The target is the PH domain of Dok-7 from the pufferfish Takifugu rubripes. The site is a surface of strands and adjoining loops, where leucines lie among polar and charged side chains. Our binder is a 121-residue nanobody.

Target sequence: SVVVEGYARLRDGKKWKTRWLVLRKPSPVADCLLLLVFKDKSDKVQGNKERLSATLEELCGLEVGPWYEGVAFTLAILCLTQTTLLGFDSKEALLAWDARLRYSLG

Starting nanobody: EVQLVESGGGVVQPGGSLRLSCAASGFTFSEYFMSWVRQAPGKGPEWVSAIQPSGDGAYYADSVKGRFTISRDNSKNTLYLQMNSLRPEDTALYYCAKDKLRSEGDPRGHSSQGTLVTVSS

The two are predicted to dock like this:
């Protein structure tokens, strides 16, 4: 089931890229997250191929981060050797995503 | 070829300090998150800390917050972990990792072989 979805900035190397992100659990009892990355909402709604599909296994933490490269409101999803860094245009959006993810991960 | 070579491990008494280093080569160090992971004897790996490419932001596991400090020197391609107020439960093999940033174009991660930290009296 979907934990959270919407527009957010995704850190891709040296650039922030705005994407429609879908974070969901593969099952109600899963202890991992599935990340789907779409160019925009239209692509997701029309069922077009996601730009990235990845399982976030070995989740270690979720951290509201400091300013990074021009984005004041960042959220890091931390795995053993993978970090997914998200950016938001408002503190309210950041806290909403943090709350939804933190509740789902337990 | 990506290479990560760590050093600085050893035996210390509880309350002591150690500084770990990780020398990186074979990739553009300044573009990647870097992390420290540890594995205690008979246990699975445990993430310890991560640091942003610029070095301006850092993340810590609750078990080490306030005691450990991650840092990097991008001019030397070196990652550091300053470990203070060490406890017996910090005993583990510590290794650094080139953290793969979740993105459409960067799926790869790599880790080092590790350096042993033993905290015992």
């Amino acid at each position: 089931s979907v934990v959270v979805e919407g527009y957010a900035r995704l850190r891709d190397g040296k650039k922030w890229k705005t994407r429609w992100l879908v974070l969901r659990k593969p099952s109600p009892v899963a202890d991992c997250l599935l990340l789907l990355v779409f160019k925009d909402k239209s692509d997701k709604v029309q069922g077009n191929k996601e730009r990235l599909s990845a399982t976030l296994e070995e989740l270690c933490g979720l951290e509201v981060g400091p300013w990074y490269e021009g984005v004041a409101f960042t959220l890091a999803i931390l795995c053993l050797t993978q970090t997914t860094l998200l950016g938001f245009d408002s503190k309210e959006a950041l806290l909403a995503w943090d709350a939804r993810l933190r509740y789902s991960l337990g | 070829e990506v290479q990560l070579v760590e050093s600085g491990g050893g035996v210390v008494q509880p309350g002591g300090s150690l500084r770990l280093s990780c020398a990186a080569s074979g990739f553009t160090f300044s573009e990647y998150f870097m992390s420290w992971v540890r594995q205690a004897p008979g246990k699975g790996p445990e993430w310890v800390s991560a640091i942003q490419p610029s070095g301006d932001g850092a993340y810590y596991a609750d078990s080490v917050k306030g005691r450990f400090t991650i840092s990097r020197d991008n001019s030397k391609n070196t990652l550091y972990l300053q470990m203070n107020s060490l406890r017996p439960e910090d005993t583990a093999l510590y290794y650094c990792a080139k953290d793969k940033l979740r993105s459409e174009g960067d799926p790869r991660g790599h880790s080092s072989q590790g350096t042993l930290v033993t905290v015992s009296s």

All structures and binding effects here are computed, not measured in a laboratory. Numbering runs sequentially along each chain and follows no antibody scheme. Every mutation is made in the binder, on the best design so far, which we call the parent sequence.

## Round 1: Ser35Gly and Glu104Gln

Do Ser35Gly and Glu104Gln together reduce binding to the target?

Prediction: Yes, they reduce it, so we keep the starting design.

Binder Ser35 only grazes target Leu80, while Glu104 forms salt bridges with target Arg19 and Arg51, despite the like charge of target Asp12 nearby. Neutral glutamine gives up both attraction and repulsion. The variant has no reliable pose, and we cannot blame either mutation alone.

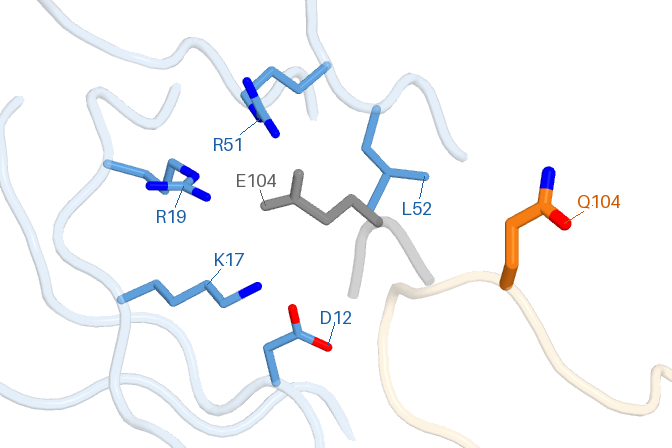
Glu104Gln laid onto the parent's pose, with the old side chain gray, the new one orange, and target residues including Asp12, Arg19 and Arg51 blue. Each close-up shows one of several predicted models, with close polar atoms joined by dashes; only those that persist from model to model count as bonds in the text.

## Round 2: Lys100Asn

Would Lys100Asn strengthen the binder's grip?

Prediction: Yes, it strengthens binding, and the variant becomes the parent sequence.

Lysine rests against target Gln82, whereas asparagine hydrogen-bonds to it. A short amide that both donates and accepts hydrogen bonds plausibly suits this neutral, polar partner. Binder Tyr59 also gains contact with target Pro66.

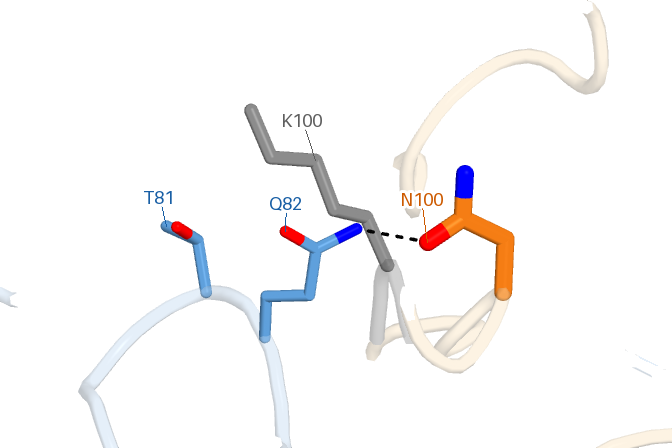
Lys100Asn beside target Thr81 and Gln82.

## Round 3: Arg102Pro

Arg102Pro would impair recognition of the target. True?

Prediction: True, and severely. The parent sequence stands.

Arginine lies against target Gln82 and Thr84 and hydrogen-bonds to both. Proline cannot donate such bonds and restricts the backbone, which this version of the loop may not tolerate. No dependable pose emerges to check that idea.

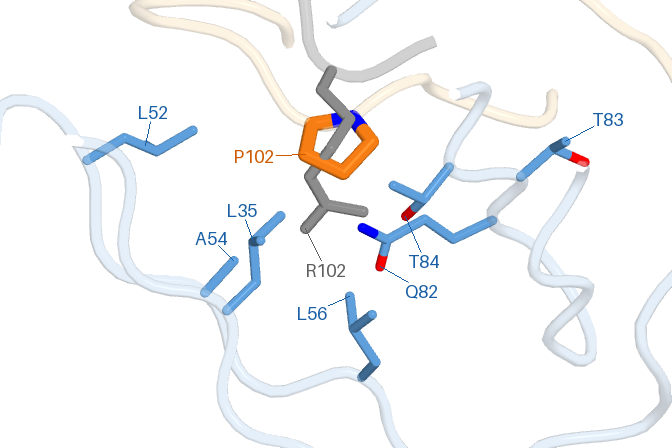
Arg102Pro near target Leu35, Gln82 and Thr84.

## Round 4: Asp99Ser

How does Asp99Ser compare with the parent sequence?

Prediction: It probably underperforms, so we set it aside.

Serine keeps a hydrogen bond to target Thr83, but loses aspartate's bond to that residue's backbone and its packing against target Gln82 and Thr83. Binder Lys65 also loses its salt bridge to target Glu63. Despite gains elsewhere, serine seems too small to fill this spot.

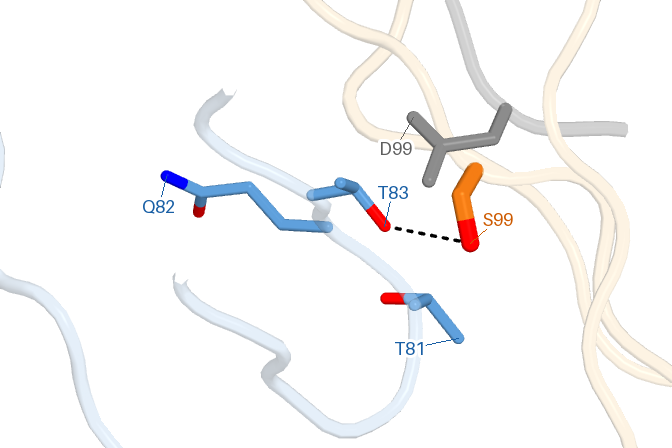
Asp99Ser beside target Thr81, Gln82 and Thr83.

## Round 5: Leu101Lys

What's the verdict on Leu101Lys?

Prediction: Unfavourable, with much weaker binding. Leucine stays.

Leucine sits against target Arg11 and Thr83 and shares a backbone hydrogen bond with target Gly13. Lysine would bring positive charge toward that arginine. Repulsion is a reasonable guess, though the variant cannot be placed with confidence.

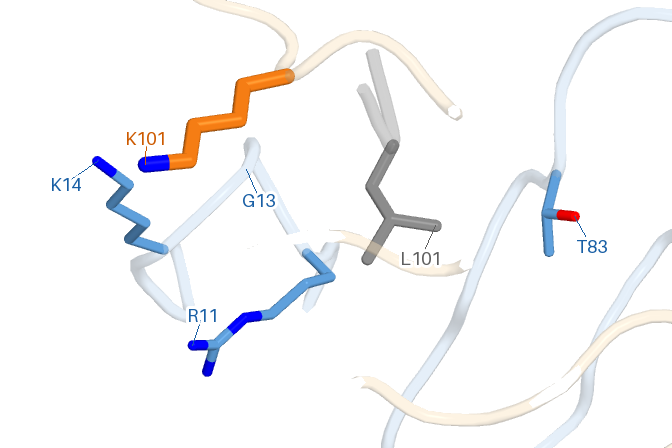
Leu101Lys laid onto the parent's pose, near target Arg11, Gly13, Lys14 and Thr83.

## Round 6: Tyr59Phe

Does the Tyr59Phe version bind better than the parent sequence?

Prediction: No, binding declines, and we keep tyrosine.

Both rings lie against target Glu63, Gly65 and Ala76, but phenylalanine loses contact with target Pro66. The hydroxyl may supply useful reach, even without a modelled hydrogen bond.

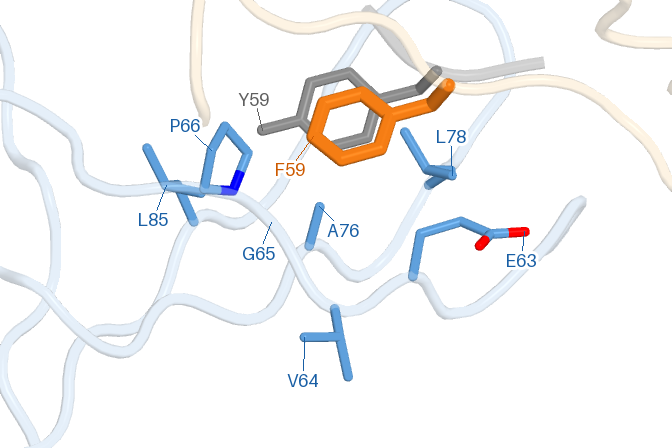
Tyr59Phe among target Glu63, Gly65, Pro66 and Ala76.

## Round 7: Asn100Tyr

Does Asn100Tyr reduce binding?

Prediction: Yes, sharply. Asparagine remains.

The mutation removes the amide that hydrogen-bonds to target Gln82. A bulky aromatic ring may be hard to accommodate here, but without a trustworthy pose we cannot see where it goes.

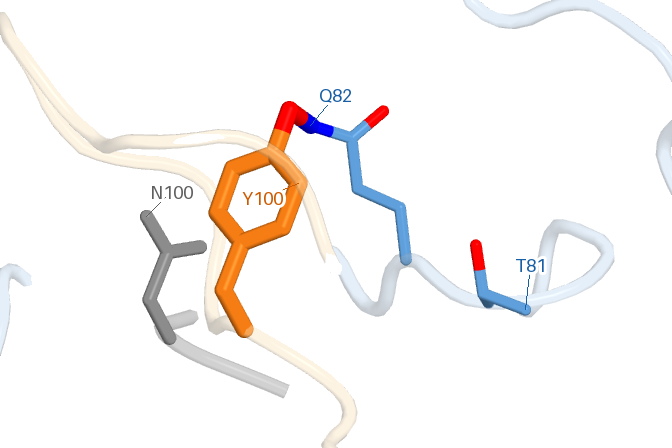
Asn100Tyr beside target Thr81 and Gln82.

## Round 8: Phe33Leu

Would Phe33Leu tighten the grip on the target?

Prediction: No, it weakens the grip, so the parent sequence is unchanged.

Phenylalanine leans on target Tyr68, while leucine merely brushes target Thr83. Binder Leu101 picks up contact with that tyrosine, but in this setting it apparently does not make up for the lost ring.

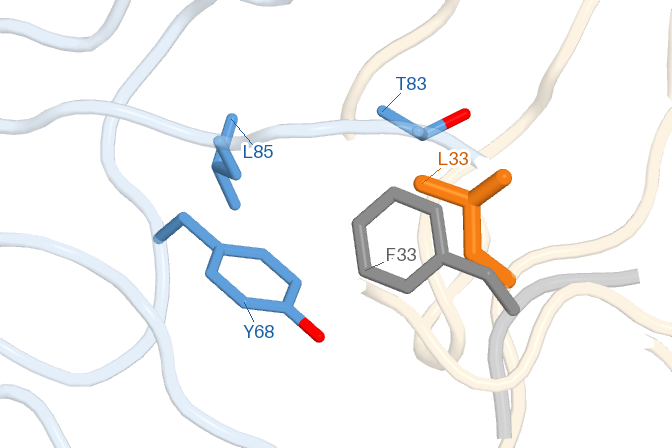
Phe33Leu near target Tyr68, Thr83 and Leu85.

## Round 9: Leu101Ile

Leu101Ile would impair recognition. True?

Prediction: True, recognition suffers, and we retain leucine.

Isoleucine still touches target Arg11 and Thr83 and adds target Leu85. However, the backbone bond to target Gly13 disappears, as does binder Asp99's packing against target Gln82 and Thr83. Branching nearer the backbone may shift the loop, so equal size need not mean equal fit.

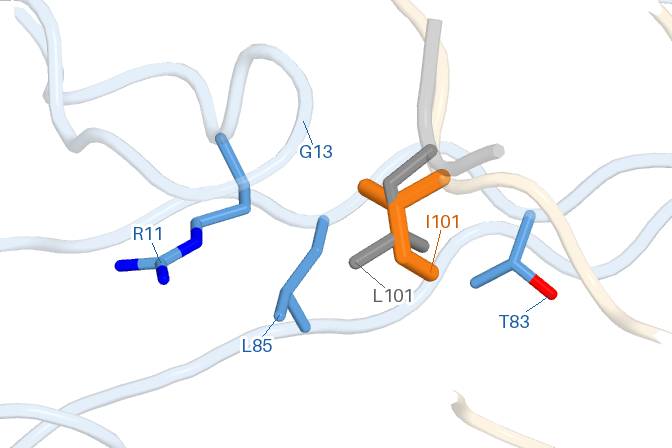
Leu101Ile among target Arg11, Gly13, Thr83 and Leu85.

## Round 10: Arg102Lys

How does Arg102Lys fare against the parent sequence?

Prediction: It probably falls far short and is not kept.

Lysine preserves the charge but lacks arginine's flat, branched array of hydrogen-bond donors. No convincing pose emerges, which suggests that charge alone cannot replace arginine's contacts with target Gln82 and Thr84.

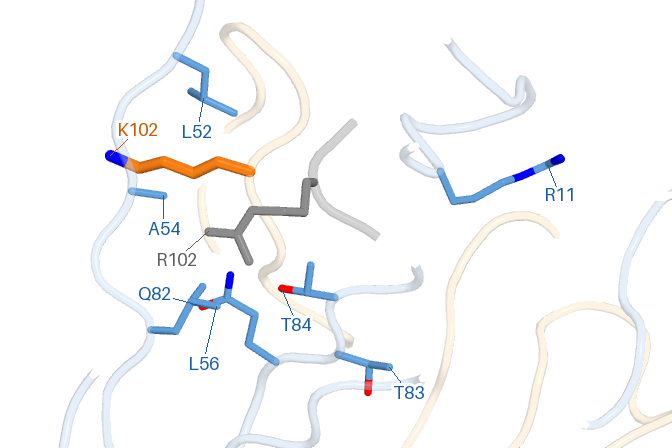
Arg102Lys near target Gln82, Thr83 and Thr84.

## Round 11: Asp99Leu and Arg102Pro

What's the verdict on Asp99Leu combined with Arg102Pro?

Prediction: Favourable, with greatly improved binding. Both enter the parent sequence.

Binder Leu99 trades aspartate's hydrogen bonds for packing along target Thr81, Gln82 and Thr83. Binder Pro102 gives up arginine's bonds and settles against target Leu35 and Thr84, while Asn100 gains a backbone bond to target Thr81.

Recall that proline alone fares badly in round 3. Leucine changes that outcome, perhaps by seating the loop so that proline fits. We have no test of leucine alone.

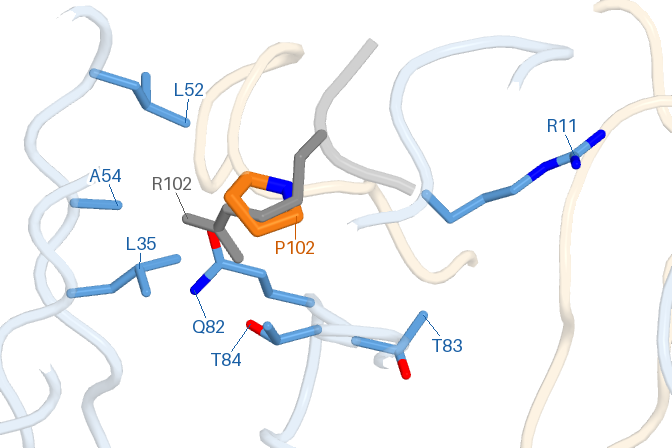
Arg102Pro in the double mutant, near target Leu35, Gln82 and Thr84.

## Round 12: Pro102Ile

Does the Pro102Ile version improve on the new parent sequence?

Prediction: No, binding declines steeply. Proline stays.

Isoleucine keeps proline's partners, adds target Leu52, Ala54 and Gln82, and forms a backbone bond with target Thr83. Yet binder Phe33 and Leu99 both lose contact with that threonine. Proline's rigidity may position its neighbours, and richer contacts at one residue need not improve the whole interface.

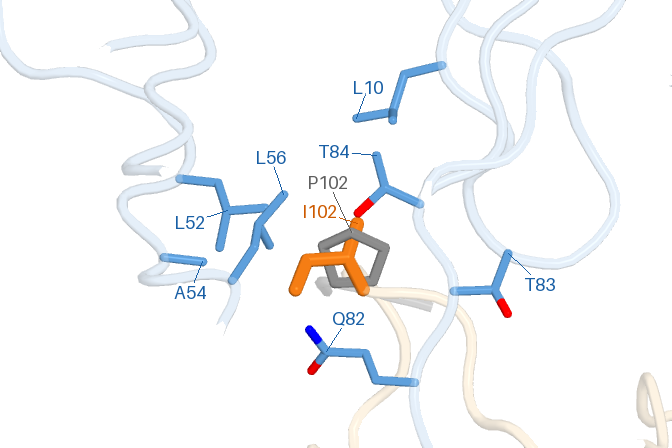
Pro102Ile among target Leu52, Ala54, Gln82, Thr83 and Thr84.

## Round 13: Lys98Glu and Asn100Leu

Do Lys98Glu and Asn100Leu reduce binding?

Prediction: Yes, by a wide margin, and neither is kept.

Binder position 98 still only skims target Thr81, and position 100 retains its backbone bonds to target Thr81 and Thr83. Elsewhere, some packing is lost, including binder Trp47 against target Glu63. The local contacts do not explain so large a drop.

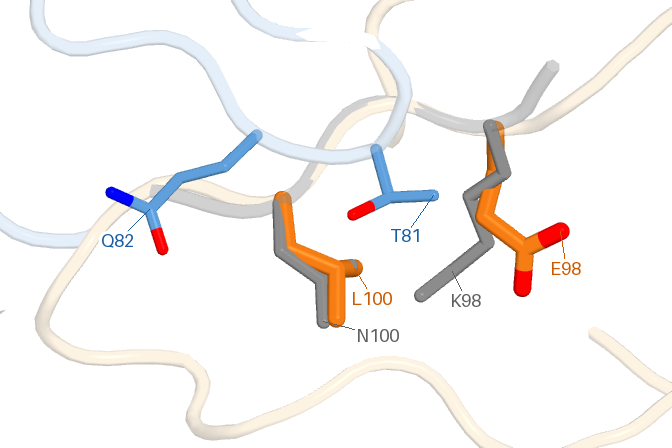
Asn100Leu and Lys98Glu beside target Thr81 and Gln82.

## Round 14: Ser35Gly

Would Ser35Gly alone strengthen the grip?

Prediction: No, it weakens it greatly. We keep serine.

Serine's faint touch on target Leu80 vanishes, and binder Tyr59 loses contact with target Gly65. These small changes hardly account for the result. Glycine's flexibility may unsettle the nanobody's strand, which would also fit round 1.

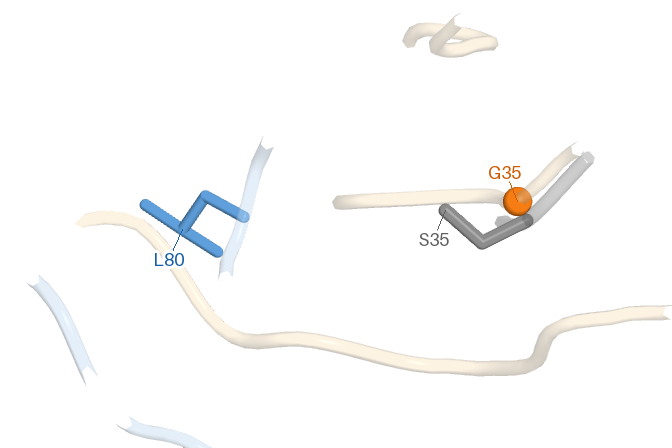
Ser35Gly near target Leu80.

## Round 15: Gln52Ser and Asn100Gly

Gln52Ser with Asn100Gly would impair recognition. True?

Prediction: True, it would be badly impaired. The parent sequence stands.

Binder Gln52 bonds to the backbone of target Trp67 and rests on target Tyr68, whereas the shorter serine finds no lasting contact. Binder Gly100 keeps the backbone bonds to target Thr81 and Thr83 but may loosen the loop. Either mutation, or both, could be responsible.

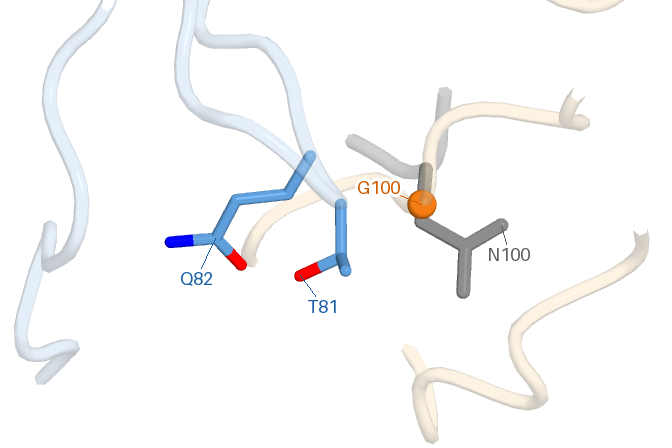
Asn100Gly beside target Thr81 and Gln82.

## Round 16: Phe33Ala and Asp106His

How does Phe33Ala plus Asp106His compare with the parent sequence?

Prediction: It probably outperforms it, and both are carried forward.

Alanine surrenders packing against target Tyr68, Thr83 and Leu85, while binder Ser54 gains contact with target Tyr68, and Ala50 with target Leu78. Where aspartate scarcely reaches target Gln82, histidine lies against it and target Glu57, and bonds to the backbone of target Thr55. Removing a negative charge near that glutamate may help too, but we cannot divide the credit between the mutations.

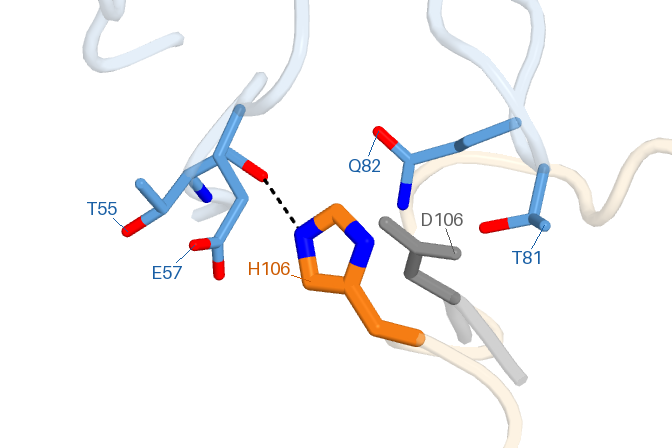
Asp106His among target Thr55, Glu57, Thr81 and Gln82.

## Round 17: Pro53Phe and Lys98Gln

What's the verdict on Pro53Phe with Lys98Gln?

Prediction: Unfavourable, with far weaker binding. Neither is adopted.

Binder Pro53 and Lys98 make only glancing contact with target Tyr68 and Thr81, respectively, and the variant has no reliable pose. The contacts leave the loss unexplained, though either residue might support the binder's own loop shape.

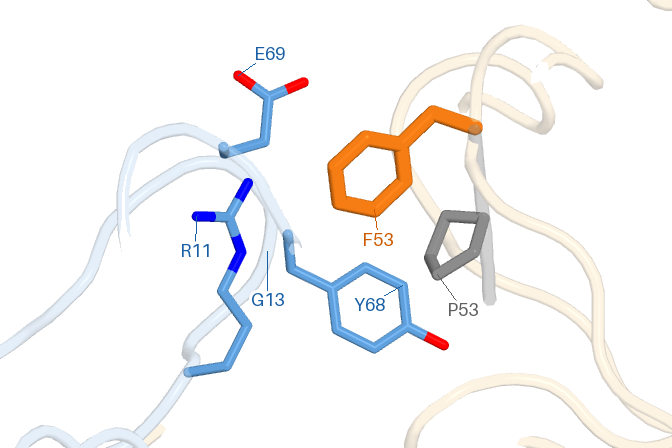
Pro53Phe with target Arg11, Gly13, Tyr68 and Glu69.

## What does this target want?

The best design is that of round 16, predicted to bind far better than the start. It carries Phe33Ala, Asp99Leu, Lys100Asn, Arg102Pro and Asp106His.

Final sequence: EVQLVESGGGVVQPGGSLRLSCAASGFTFSEYAMSWVRQAPGKGPEWVSAIQPSGDGAYYADSVKGRFTISRDNSKNTLYLQMNSLRPEDTALYYCAKLNLPSEGHPRGHSSQGTLVTVSS

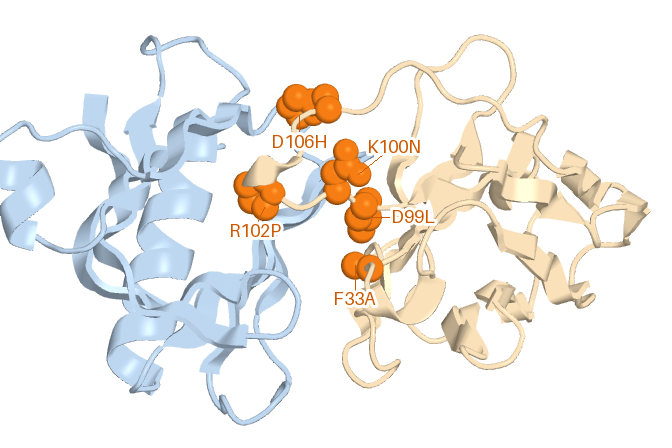
The final complex, with the target pale blue, the binder pale orange, and side chains that differ from the start as orange spheres.

The predictions favour a binder loop fitted closely along target Thr81 to Thr84. That means hydrophobic leucine at 99 paired with rigid proline at 102, compact asparagine at 100 bonding backbone to backbone, and leucine at 101. Histidine at 106, tested only alongside alanine at 33, extends the interface to target Thr55 and Glu57.

Around this loop, the binder's nonpolar Val37, Pro45, Trp47 and Ala50 cover target Leu78 and Leu80, its polar Gln52, Ser54 and Asp56 meet target Tyr68, and its Glu31 pairs with target Lys14. Tyrosine is preferred to phenylalanine at binder position 59, beside target Pro66.

The predictions disfavour glycine at binder position 35, serine at 99, tyrosine at 100, and lysine or isoleucine at 101 and 102. Above all, they favour residues that fit together: proline at 102 is costly with Asp99, yet belongs to the best design with Leu99.